# Mutational analysis of a minibinder designed against a Corynebacterium RusA endonuclease

The target was a RusA family crossover junction endodeoxyribonuclease from Corynebacterium, or possibly one domain of it. The site comprised one face of a helix, a strand histidine with the loop that follows it, and neighbouring loops containing several prolines.

Target sequence: MNTITFRVHGIPATQGSKKHVGRGVMVEMNKKLPAWRKAIINTARAVAPKTPLDCPVSVETTIWVPRPKKPRFNVPATPGDLDKYLRAIGDGIEQAGIVKNDARITHWTATKHYATNTTPPGAHITITWKETQ

Starting minibinder, 68 residues: MSEIEKLREEAKRGYKDGDYDALAVIYIIEDVIESKDNPEQQKQFLENLELYKDEVPEAKRVLEIANQ

In silico complex, binder last:
């Protein structure tokens, strides 16, 4: 069992929240996504293997989002769907060269939390795989 | 690196609760400090810091030191 683990600091952003602006045109609504994607890619590159993984992988991640002053819940059960955060991470680790294609991810384990003063916004990402036969 | 370590402590001291850009920068600076013996890794963390240089003064100050 092999692993790559890294911690991305930055404000997490969702990917795939599109808006119709009329006439069938779709735009990505999350303006924080470009910076977040760059933070994922830059951090992942530092630990990426020489050749992108071209085998099944599992990804475990914890995502810490900014905490509002008066949160309704003690966890971020708020707008910002967990699967859309995973889309940004999957594309980011592919673009950074950890995996050859995010289609290699066959298992996700994921949790959203609020950031604290000692647990800053960002994501902790662990990728695991076996040698294939 | 002692100048960058002092800037991190200054940023922590001045941090106000809820300023999440500043909080993220504090921890990216820690990544820069902890990667001093791995130049390729440190370069990637400095690039992450660049994302904040216009919004968080400490990010700009560390980048200025690193470019000397």
């Amino acid at each position: 069992m092999n692993t790559i683990t890294f911690r991305v600091h930055g404000i997490p952003a969702t990917q795939g929240s599109k808006k119709h602006v009329g006439r069938g045109v779709m735009v990505e609504m999350n303006k924080k996504l470009p910076a977040w994607r760059k933070a994922i890619i830059n951090t992942a590159r530092a630990v990426a293997p020489k050749t992108p993984l071209d085998c099944p992988v599992s990804v475990e991640t914890t995502i810490w989002v900014p905490r509002p002053k008066k949160p309704r819940f003690n966890v971020p059960a708020t707008p910002g769907d967990l699967d859309k955060y995973l889309r940004a991470i999957g594309d980011g680790i592919e673009q950074a060269g950890i995996v050859k294609n995010d289609a290699r991810i066959t298992h996700w384990t994921a949790t959203k939390h609020y950031a604290t003063n000692t647990t800053p916004p960002g994501a902790h990402i662990t990728i695991t795989w076996k040698e294939t036969q | 690196m002692s100048e960058i370590e002092k800037l991190r402590e200054e940023a922590k001291r001045g941090y106000k609760d809820g300023d999440y850009d500043a909080l993220a920068v504090i921890y990216i600076i820690e990544d820069v400090i902890e990667s001093k013996d791995n130049p390729e890794q440190q370069k990637q963390f400095l690039e992450n810091l660049e994302l904040y240089k216009d919004e968080v003064p400490e990010a700009k100050r560390v980048l200025e030191i690193a470019n000397q």

All structures and binding outcomes described here were predicted by computer, and none was measured.

In the starting model, binder Tyr20, Leu23, Tyr27, Ile28 and Asp31, all in helix 2, lay along the target's loops and His9. From helix 3, Gln41, Gln44, Asn48 and Leu51 met the target helix between Lys38 and Ala46, while binder loop residue Tyr15 hydrogen-bonded to target Asn117. Each round introduced mutations into the reference, meaning the best binder up to that point, and the variant was compared with it.

## 1. R8W and Y20D

The combination of R8W in helix 1 and Y20D in helix 2 scored far below the starting design and was discarded. Binder Arg8 had made no persistent target contact, whereas Tyr20 had rested against target Pro66, Arg67, Ala115 and Pro121 and hydrogen-bonded to the Arg67 backbone. The variant could not be placed reliably. A short carboxylate probably suited this largely nonpolar patch poorly, although the mutations were not separated.

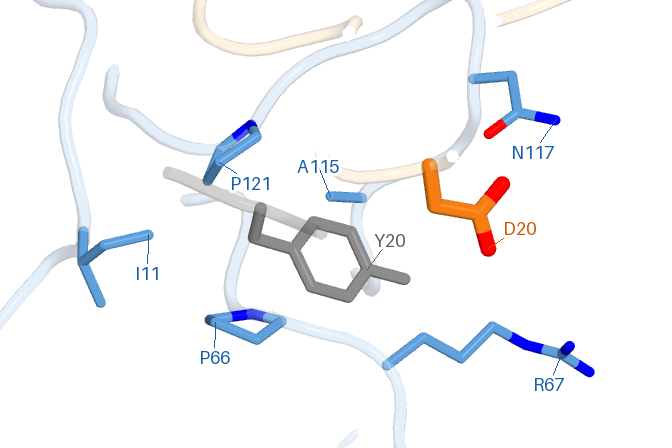
Y20D overlaid on the reference pose near target Pro66, Arg67, Ala115 and Pro121, with the old side chain in gray, the new in orange and target residues in blue. Here and below, any dashes link polar atoms that lie close in one sampled model; some don't hold up in repeat predictions, and the text doesn't count them.

## 2. Q44F

With Q44F in helix 3, the modelled interface improved greatly, and the variant became the reference. The glutamine had lain against target Asn42 and Ala46; the phenylalanine kept both and also reached Arg45. Binder Gln41, Phe45 and Asn48 gained contacts with the same helix, while Tyr20 and Leu23 lost some loop packing. The broad ring plausibly covered the alanine and the aliphatic part of the arginine better than a polar amide could.

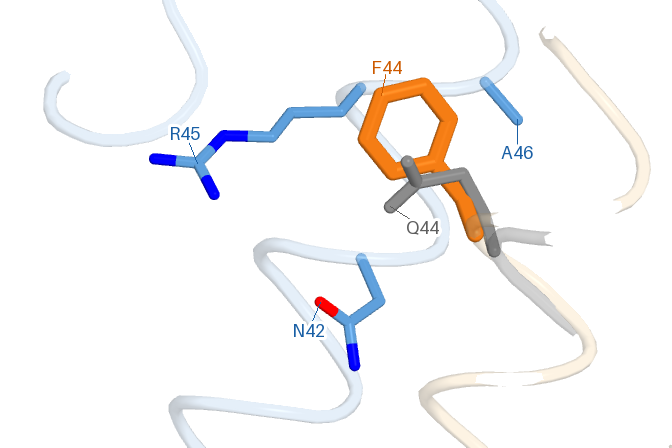
Q44F with target Asn42, Arg45 and Ala46.

## 3. D17K and F44M

Together, D17K in the loop before helix 2 and F44M in helix 3 were expected to hurt binding severely, and neither was kept. Binder Asp17 had hydrogen-bonded to target Asn117, which the lysine only grazed. Met44 retained target Arg45 and Ala46 but lost Asn42, and binder Gln41 and Phe45 lost interactions with Ala46. Either the missing hydrogen bond or the exchange of a rigid ring for a flexible chain could have been responsible.

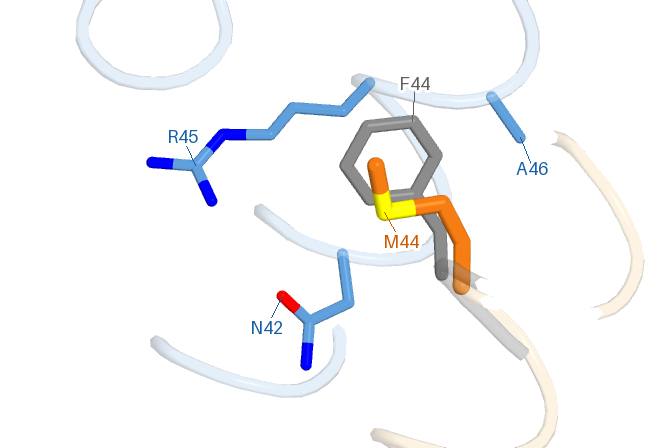
F44M beside target Asn42, Arg45 and Ala46.

## 4. D17H and D31G

A variant carrying the loop mutation D17H and the helix 2 mutation D31G scored far below the reference. Binder Asp17 had bonded to target Asn117, while Asp31 had only brushed target His9. No dependable binding geometry emerged. Disruption of the Asn117 bond and destabilization of the helix by glycine were both possible causes.

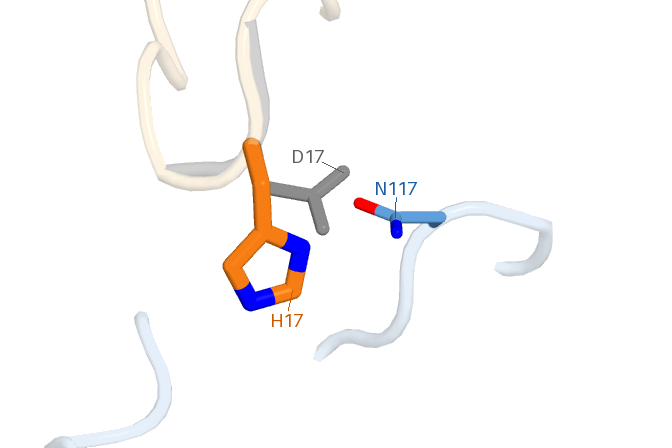
D17H superimposed on the reference pose, with target Asn117.

## 5. D17E and Y27H

The modelled interface deteriorated when D17E was paired with Y27H in helix 2, so the reference was retained. The glutamate preserved the hydrogen bond to target Asn117, and the histidine, like the tyrosine, lay against target His9 and Pro120. Elsewhere, binder Phe44 lost contact with target Asn42. The smaller, more polar ring may have covered its site less well, but the contacts did not single out either mutation.

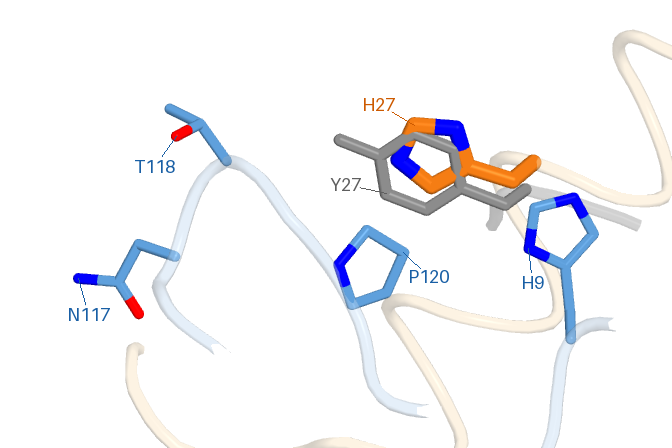
Y27H among target His9, Asn117, Thr118 and Pro120.

## 6. E30R and Q41V

The pair E30R in helix 2 and Q41V in helix 3 scored far above the reference, and both mutations were carried forward. Binder position 30 had no lasting target contact before or after. Val41 stayed against target Ala46 while giving up the glutamine's hydrogen bond to that residue's backbone. Binder Tyr20, Leu23 and Asn48 gained packing against target Ala115, Pro121 and Ala39, respectively. A compact nonpolar residue may have let the helices settle more closely, although the charge reversal at position 30 could also have contributed.

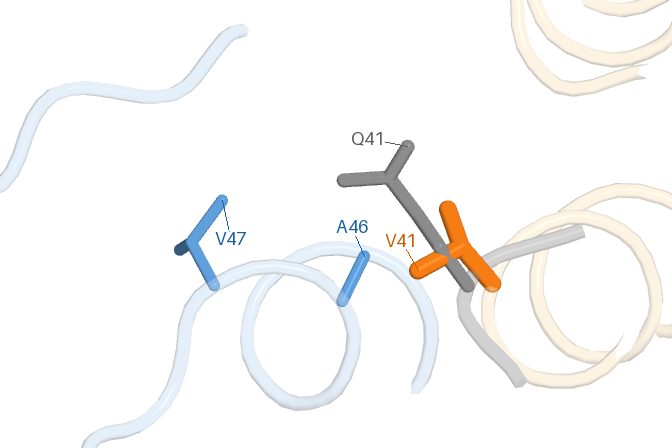
Q41V next to target Ala46 and Val47.

## 7. L51M

L51M in helix 3 was expected to hurt binding and was not adopted. Leucine and methionine both contacted target Ala35, Lys38 and Ala39. Farther away, binder Tyr15 gained a hydrogen bond to target Asn117, and Tyr27 lost the one it had made to the target Thr118 backbone in the reference. These shifts offered no clear explanation, though methionine's greater flexibility may have carried a cost.

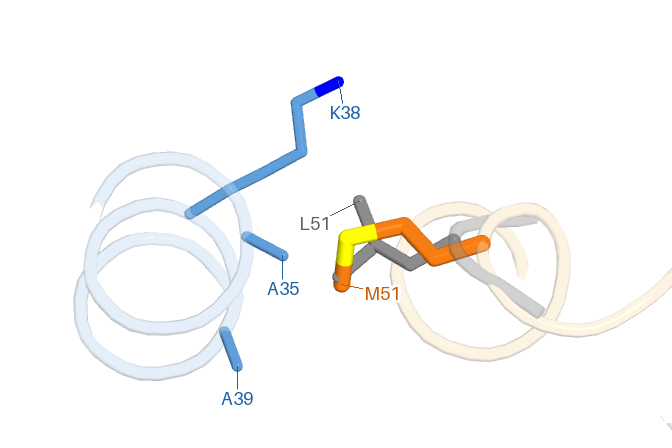
L51M with target Ala35, Lys38 and Ala39.

## 8. Y27R

After Y27R in helix 2, the modelled interface deteriorated sharply. The tyrosine had lain against target His9 and Pro120 and bonded to the Thr118 backbone, whereas the arginine variant had no well-defined placement. Histidine and proline rings often pair well with an aromatic face, for which a flexible, charged chain was probably a poor substitute.

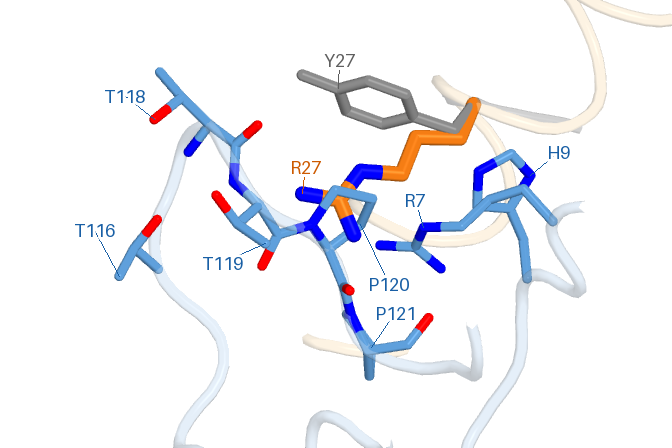
Y27R overlaid on the reference pose near target His9, Thr118 and Pro120.

## 9. N48Q

The helix 3 mutation N48Q scored far below the reference. Binder Asn48 had sat against target Ala39 and Asn42 and formed hydrogen bonds with Asn42 and Thr43. The variant's complex was too uncertain to interpret. Since glutamine carries the same amide one methylene farther out, the result suggested that side-chain length mattered here.

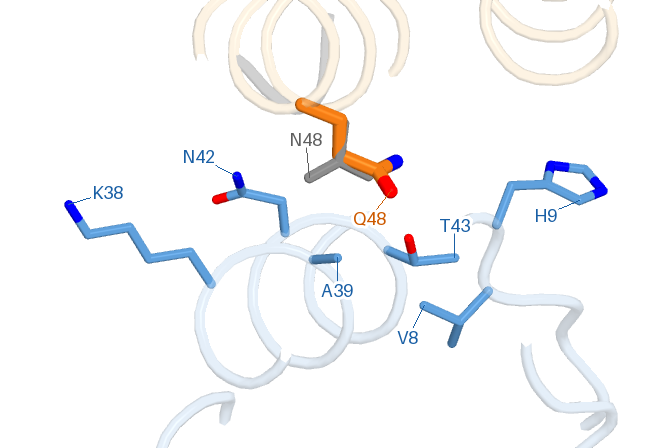
N48Q superimposed on the reference pose, with target Ala39, Asn42 and Thr43.

## 10. Y52I

Y52I, also in helix 3, was expected to hurt binding greatly. Binder Tyr52 had made only marginal contact with target Gly10 and Ile11, yet the variant could not be positioned with confidence. Those contacts did not account for so large an effect; the tyrosine may instead have supported the binder's own fold.

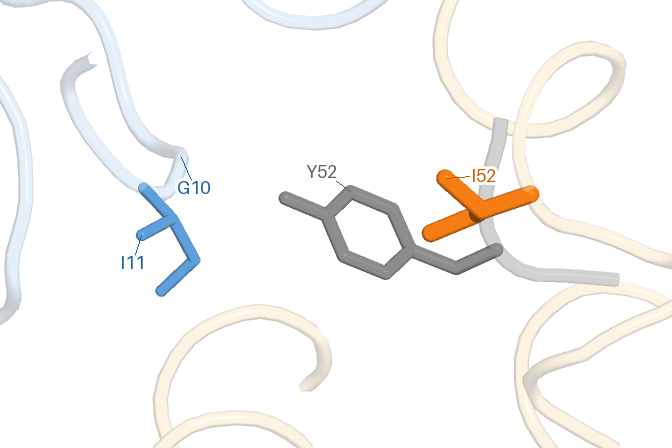
Y52I laid over the reference pose beside target Gly10 and Ile11.

## 11. V41L

With V41L in helix 3, the design scored far below the reference. Leucine still touched target Ala46, but binder Phe45 lost its packing against target Thr43 and Ala46, and Tyr27 lost its bond to the Thr118 backbone. The longer side chain may have propped this end of the helix away from the target.

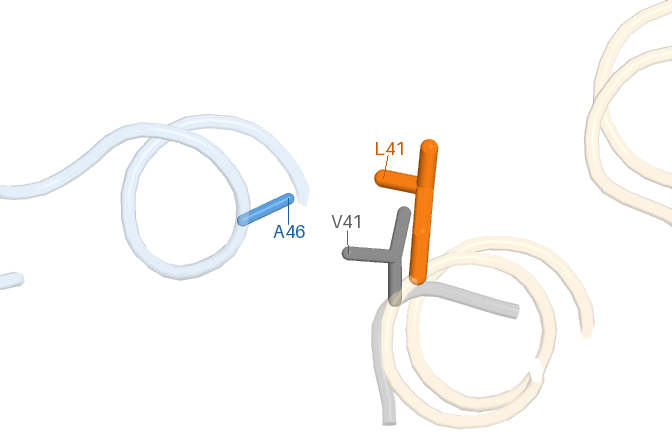
V41L facing target Ala46.

## 12. A24I

A24I in helix 2 improved the modelled interface and gave the new reference. The alanine had scarcely reached target His9 and Gly10, whereas the isoleucine fitted against both, as well as Ile11 and Pro121. Binder Leu23 gave up its own contact with Pro121, and Tyr15 gained a hydrogen bond to target Asn117. The larger hydrophobic side chain appeared to fill unused space between the target's strand and its proline-bearing loop.

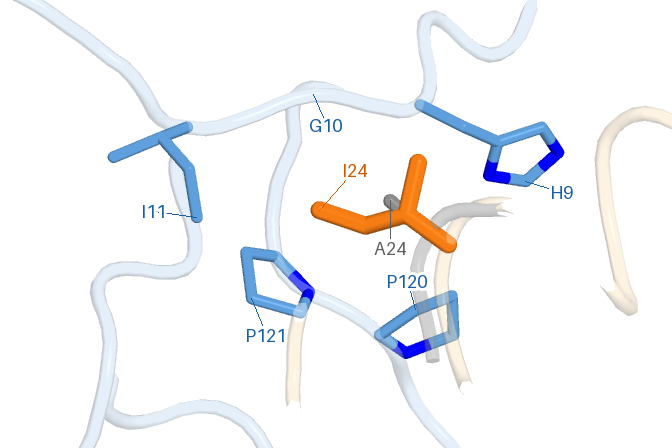
A24I among target His9, Gly10, Ile11 and Pro121.

## 13. Y20E and Y27F

Combining Y20E and Y27F in helix 2 made the modelled interface deteriorate markedly, and both were dropped. Binder Glu20 kept only target Pro66, losing Ala115, Pro121 and the bond to the Arg67 backbone. Phe27 remained on target His9 and Pro120 but lacked the hydroxyl for bonding to Thr118. Binder Tyr15, Val41 and Phe44 also lost contacts. The local losses were more extensive at position 20, although this round alone could not apportion the effect.

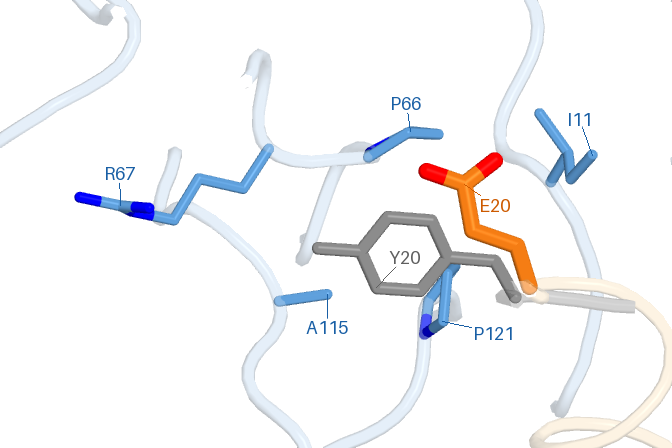
Y20E with target Pro66, Arg67, Ala115 and Pro121.

## 14. Y20N and N48Y

Y20N in helix 2 together with N48Y in helix 3 scored far below the reference. Binder Tyr20 had covered the patch around target Pro66, and Asn48 had bonded to target Asn42 and Thr43. No trustworthy complex was obtained for the variant. The amide may have been too small for the first site, the ring too bulky for the second, or both.

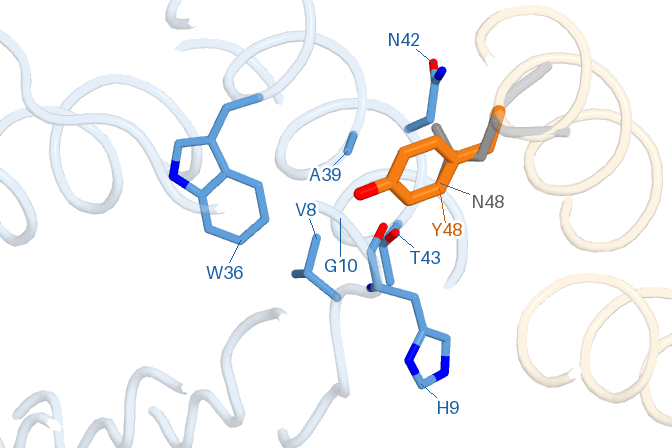
N48Y overlaid on the reference pose near target Ala39, Asn42 and Thr43.

## 15. Y27W

Y27W in helix 2 scored about level with the reference, which therefore kept its tyrosine. The tryptophan preserved packing against target His9 and Pro120 without the bond to Thr118, and the backbone of binder Gly18 gained a hydrogen bond to target Asn117. A large aromatic face thus seemed more important than the Thr118 bond, unless the new bond compensated for its loss.

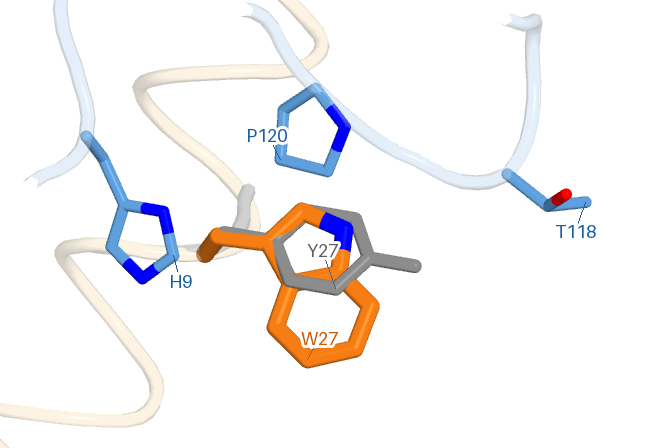
Y27W beside target His9, Thr118 and Pro120.

## 16. Y20E

On its own, Y20E was expected to hurt binding severely. It removed the helix 2 ring that had spanned target Pro66, Ala115 and Pro121 and bonded to the Arg67 backbone, and the binder's position became uncertain. This mutation could therefore have sufficed for the result of round 13, probably because a carboxylate offers little nonpolar surface and is costly to bury.

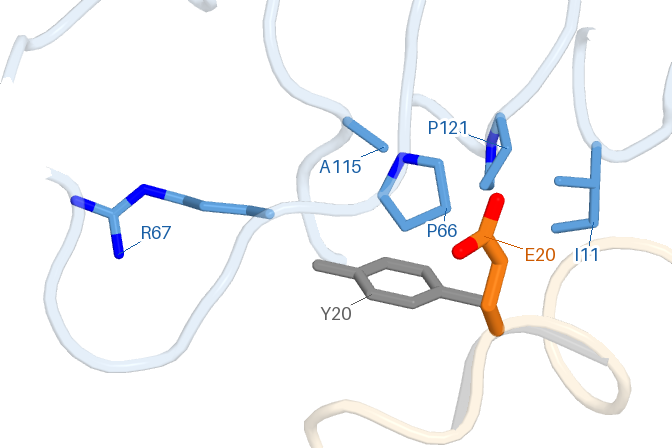
Y20E superimposed on the reference pose, with target Pro66, Arg67, Ala115 and Pro121.

## 17. N48S

The N48S variant in helix 3 scored below the reference and was set aside. The serine kept a hydrogen bond to target Asn42 but lost the bond to Thr43 and the packing against Ala39 and Asn42. The penalty was smaller than for glutamine in round 9, suggesting that this site tolerated a shorter polar residue more readily than a longer one.

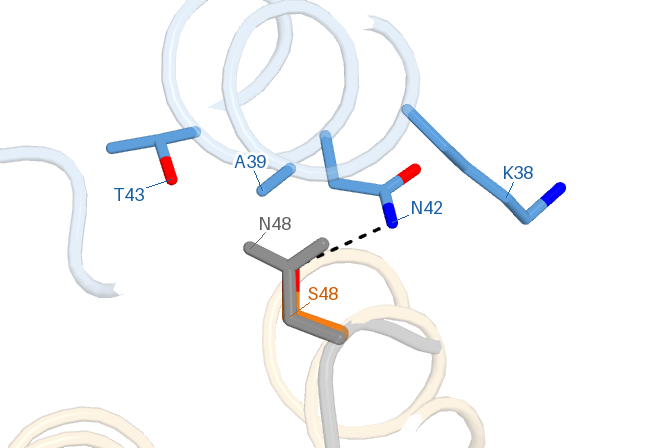
N48S with target Ala39, Asn42 and Thr43.

## 18. Y20W

Y20W in helix 2 was expected neither to help nor to hurt appreciably, and the reference stood. The tryptophan contacted target Pro66, Arg67, Ala115, Thr116 and Pro121 but made no hydrogen bond to the Arg67 backbone, and binder Val41 lost contact with target Ala46. Wider coverage by the indole may have balanced those losses.

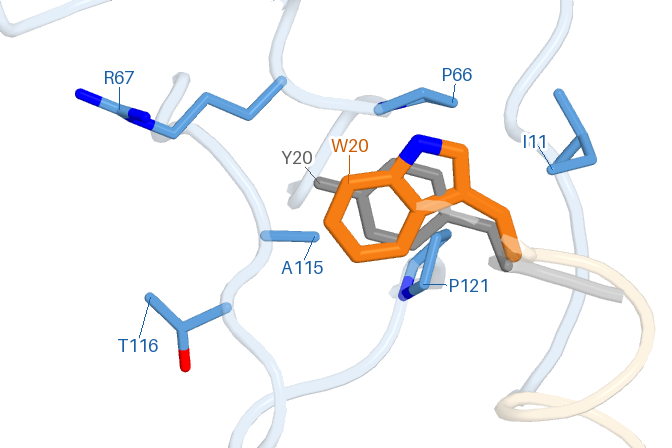
Y20W among target Pro66, Arg67, Ala115, Thr116 and Pro121.

## 19. Y27S and F45P

With Y27S in helix 2 and F45P in helix 3, the modelled interface deteriorated greatly. Binder Ser27 retained target His9 but lost Pro120 and Thr118. Binder Phe45 had rested on target Thr43 and Ala46, whereas the proline made no stable contact. Nearby Val41 and Asn48 also lost packing, although binder Asp31 gained a hydrogen bond to His9. Both mutations removed aromatic surface, and proline may also have distorted the helix, so neither could be blamed alone.

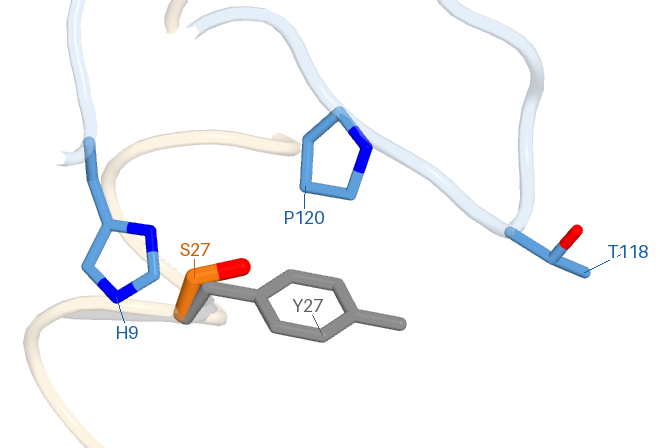
Y27S near target His9, Thr118 and Pro120.

## Final design and interface preferences

The best design overall was the reference from round 12. It carried A24I, E30R, Q41V and Q44F, scored far above the start and had a confidently predicted interface.

Final sequence: MSEIEKLREEAKRGYKDGDYDALIVIYIIRDVIESKDNPEVQKFFLENLELYKDEVPEAKRVLEIANQ

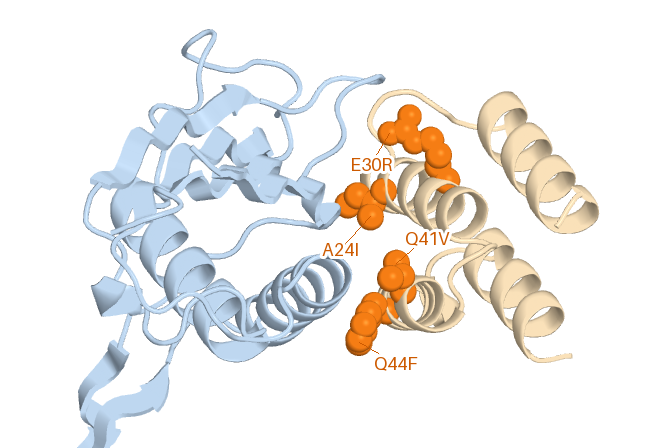
The whole final complex, with the target in pale blue, the binder in pale orange and side chains that differ from the start as orange spheres.

On binder helix 2, the predictions favored large aromatic residues at position 20, against target Pro66, Ala115 and Pro121, and at position 27, against target His9 and Pro120. Tyrosine and tryptophan served about equally at both. Between them, isoleucine was preferred to alanine at position 24, where it reached target Ile11 and Pro121.

On binder helix 3, they favored phenylalanine at position 44 over target Asn42, Arg45 and Ala46, asparagine at 48 for hydrogen bonds to target Asn42 and Thr43, compact valine at 41 and leucine at 51. Support for binder Asp17, Arg30 and Phe45 was less direct, because each was changed only alongside another residue.

The predictions argued against acidic residues at binder position 20, arginine at 27, leucine at 41, a longer or shorter side chain at 48, and isoleucine in place of Tyr52. Glycine or proline within the helices also appeared unfavorable, though only paired mutations tested them. Overall, the models favored aromatic and branched hydrophobic side chains over the target's prolines and alanines, together with an amide of matching length facing the polar residues of its helix.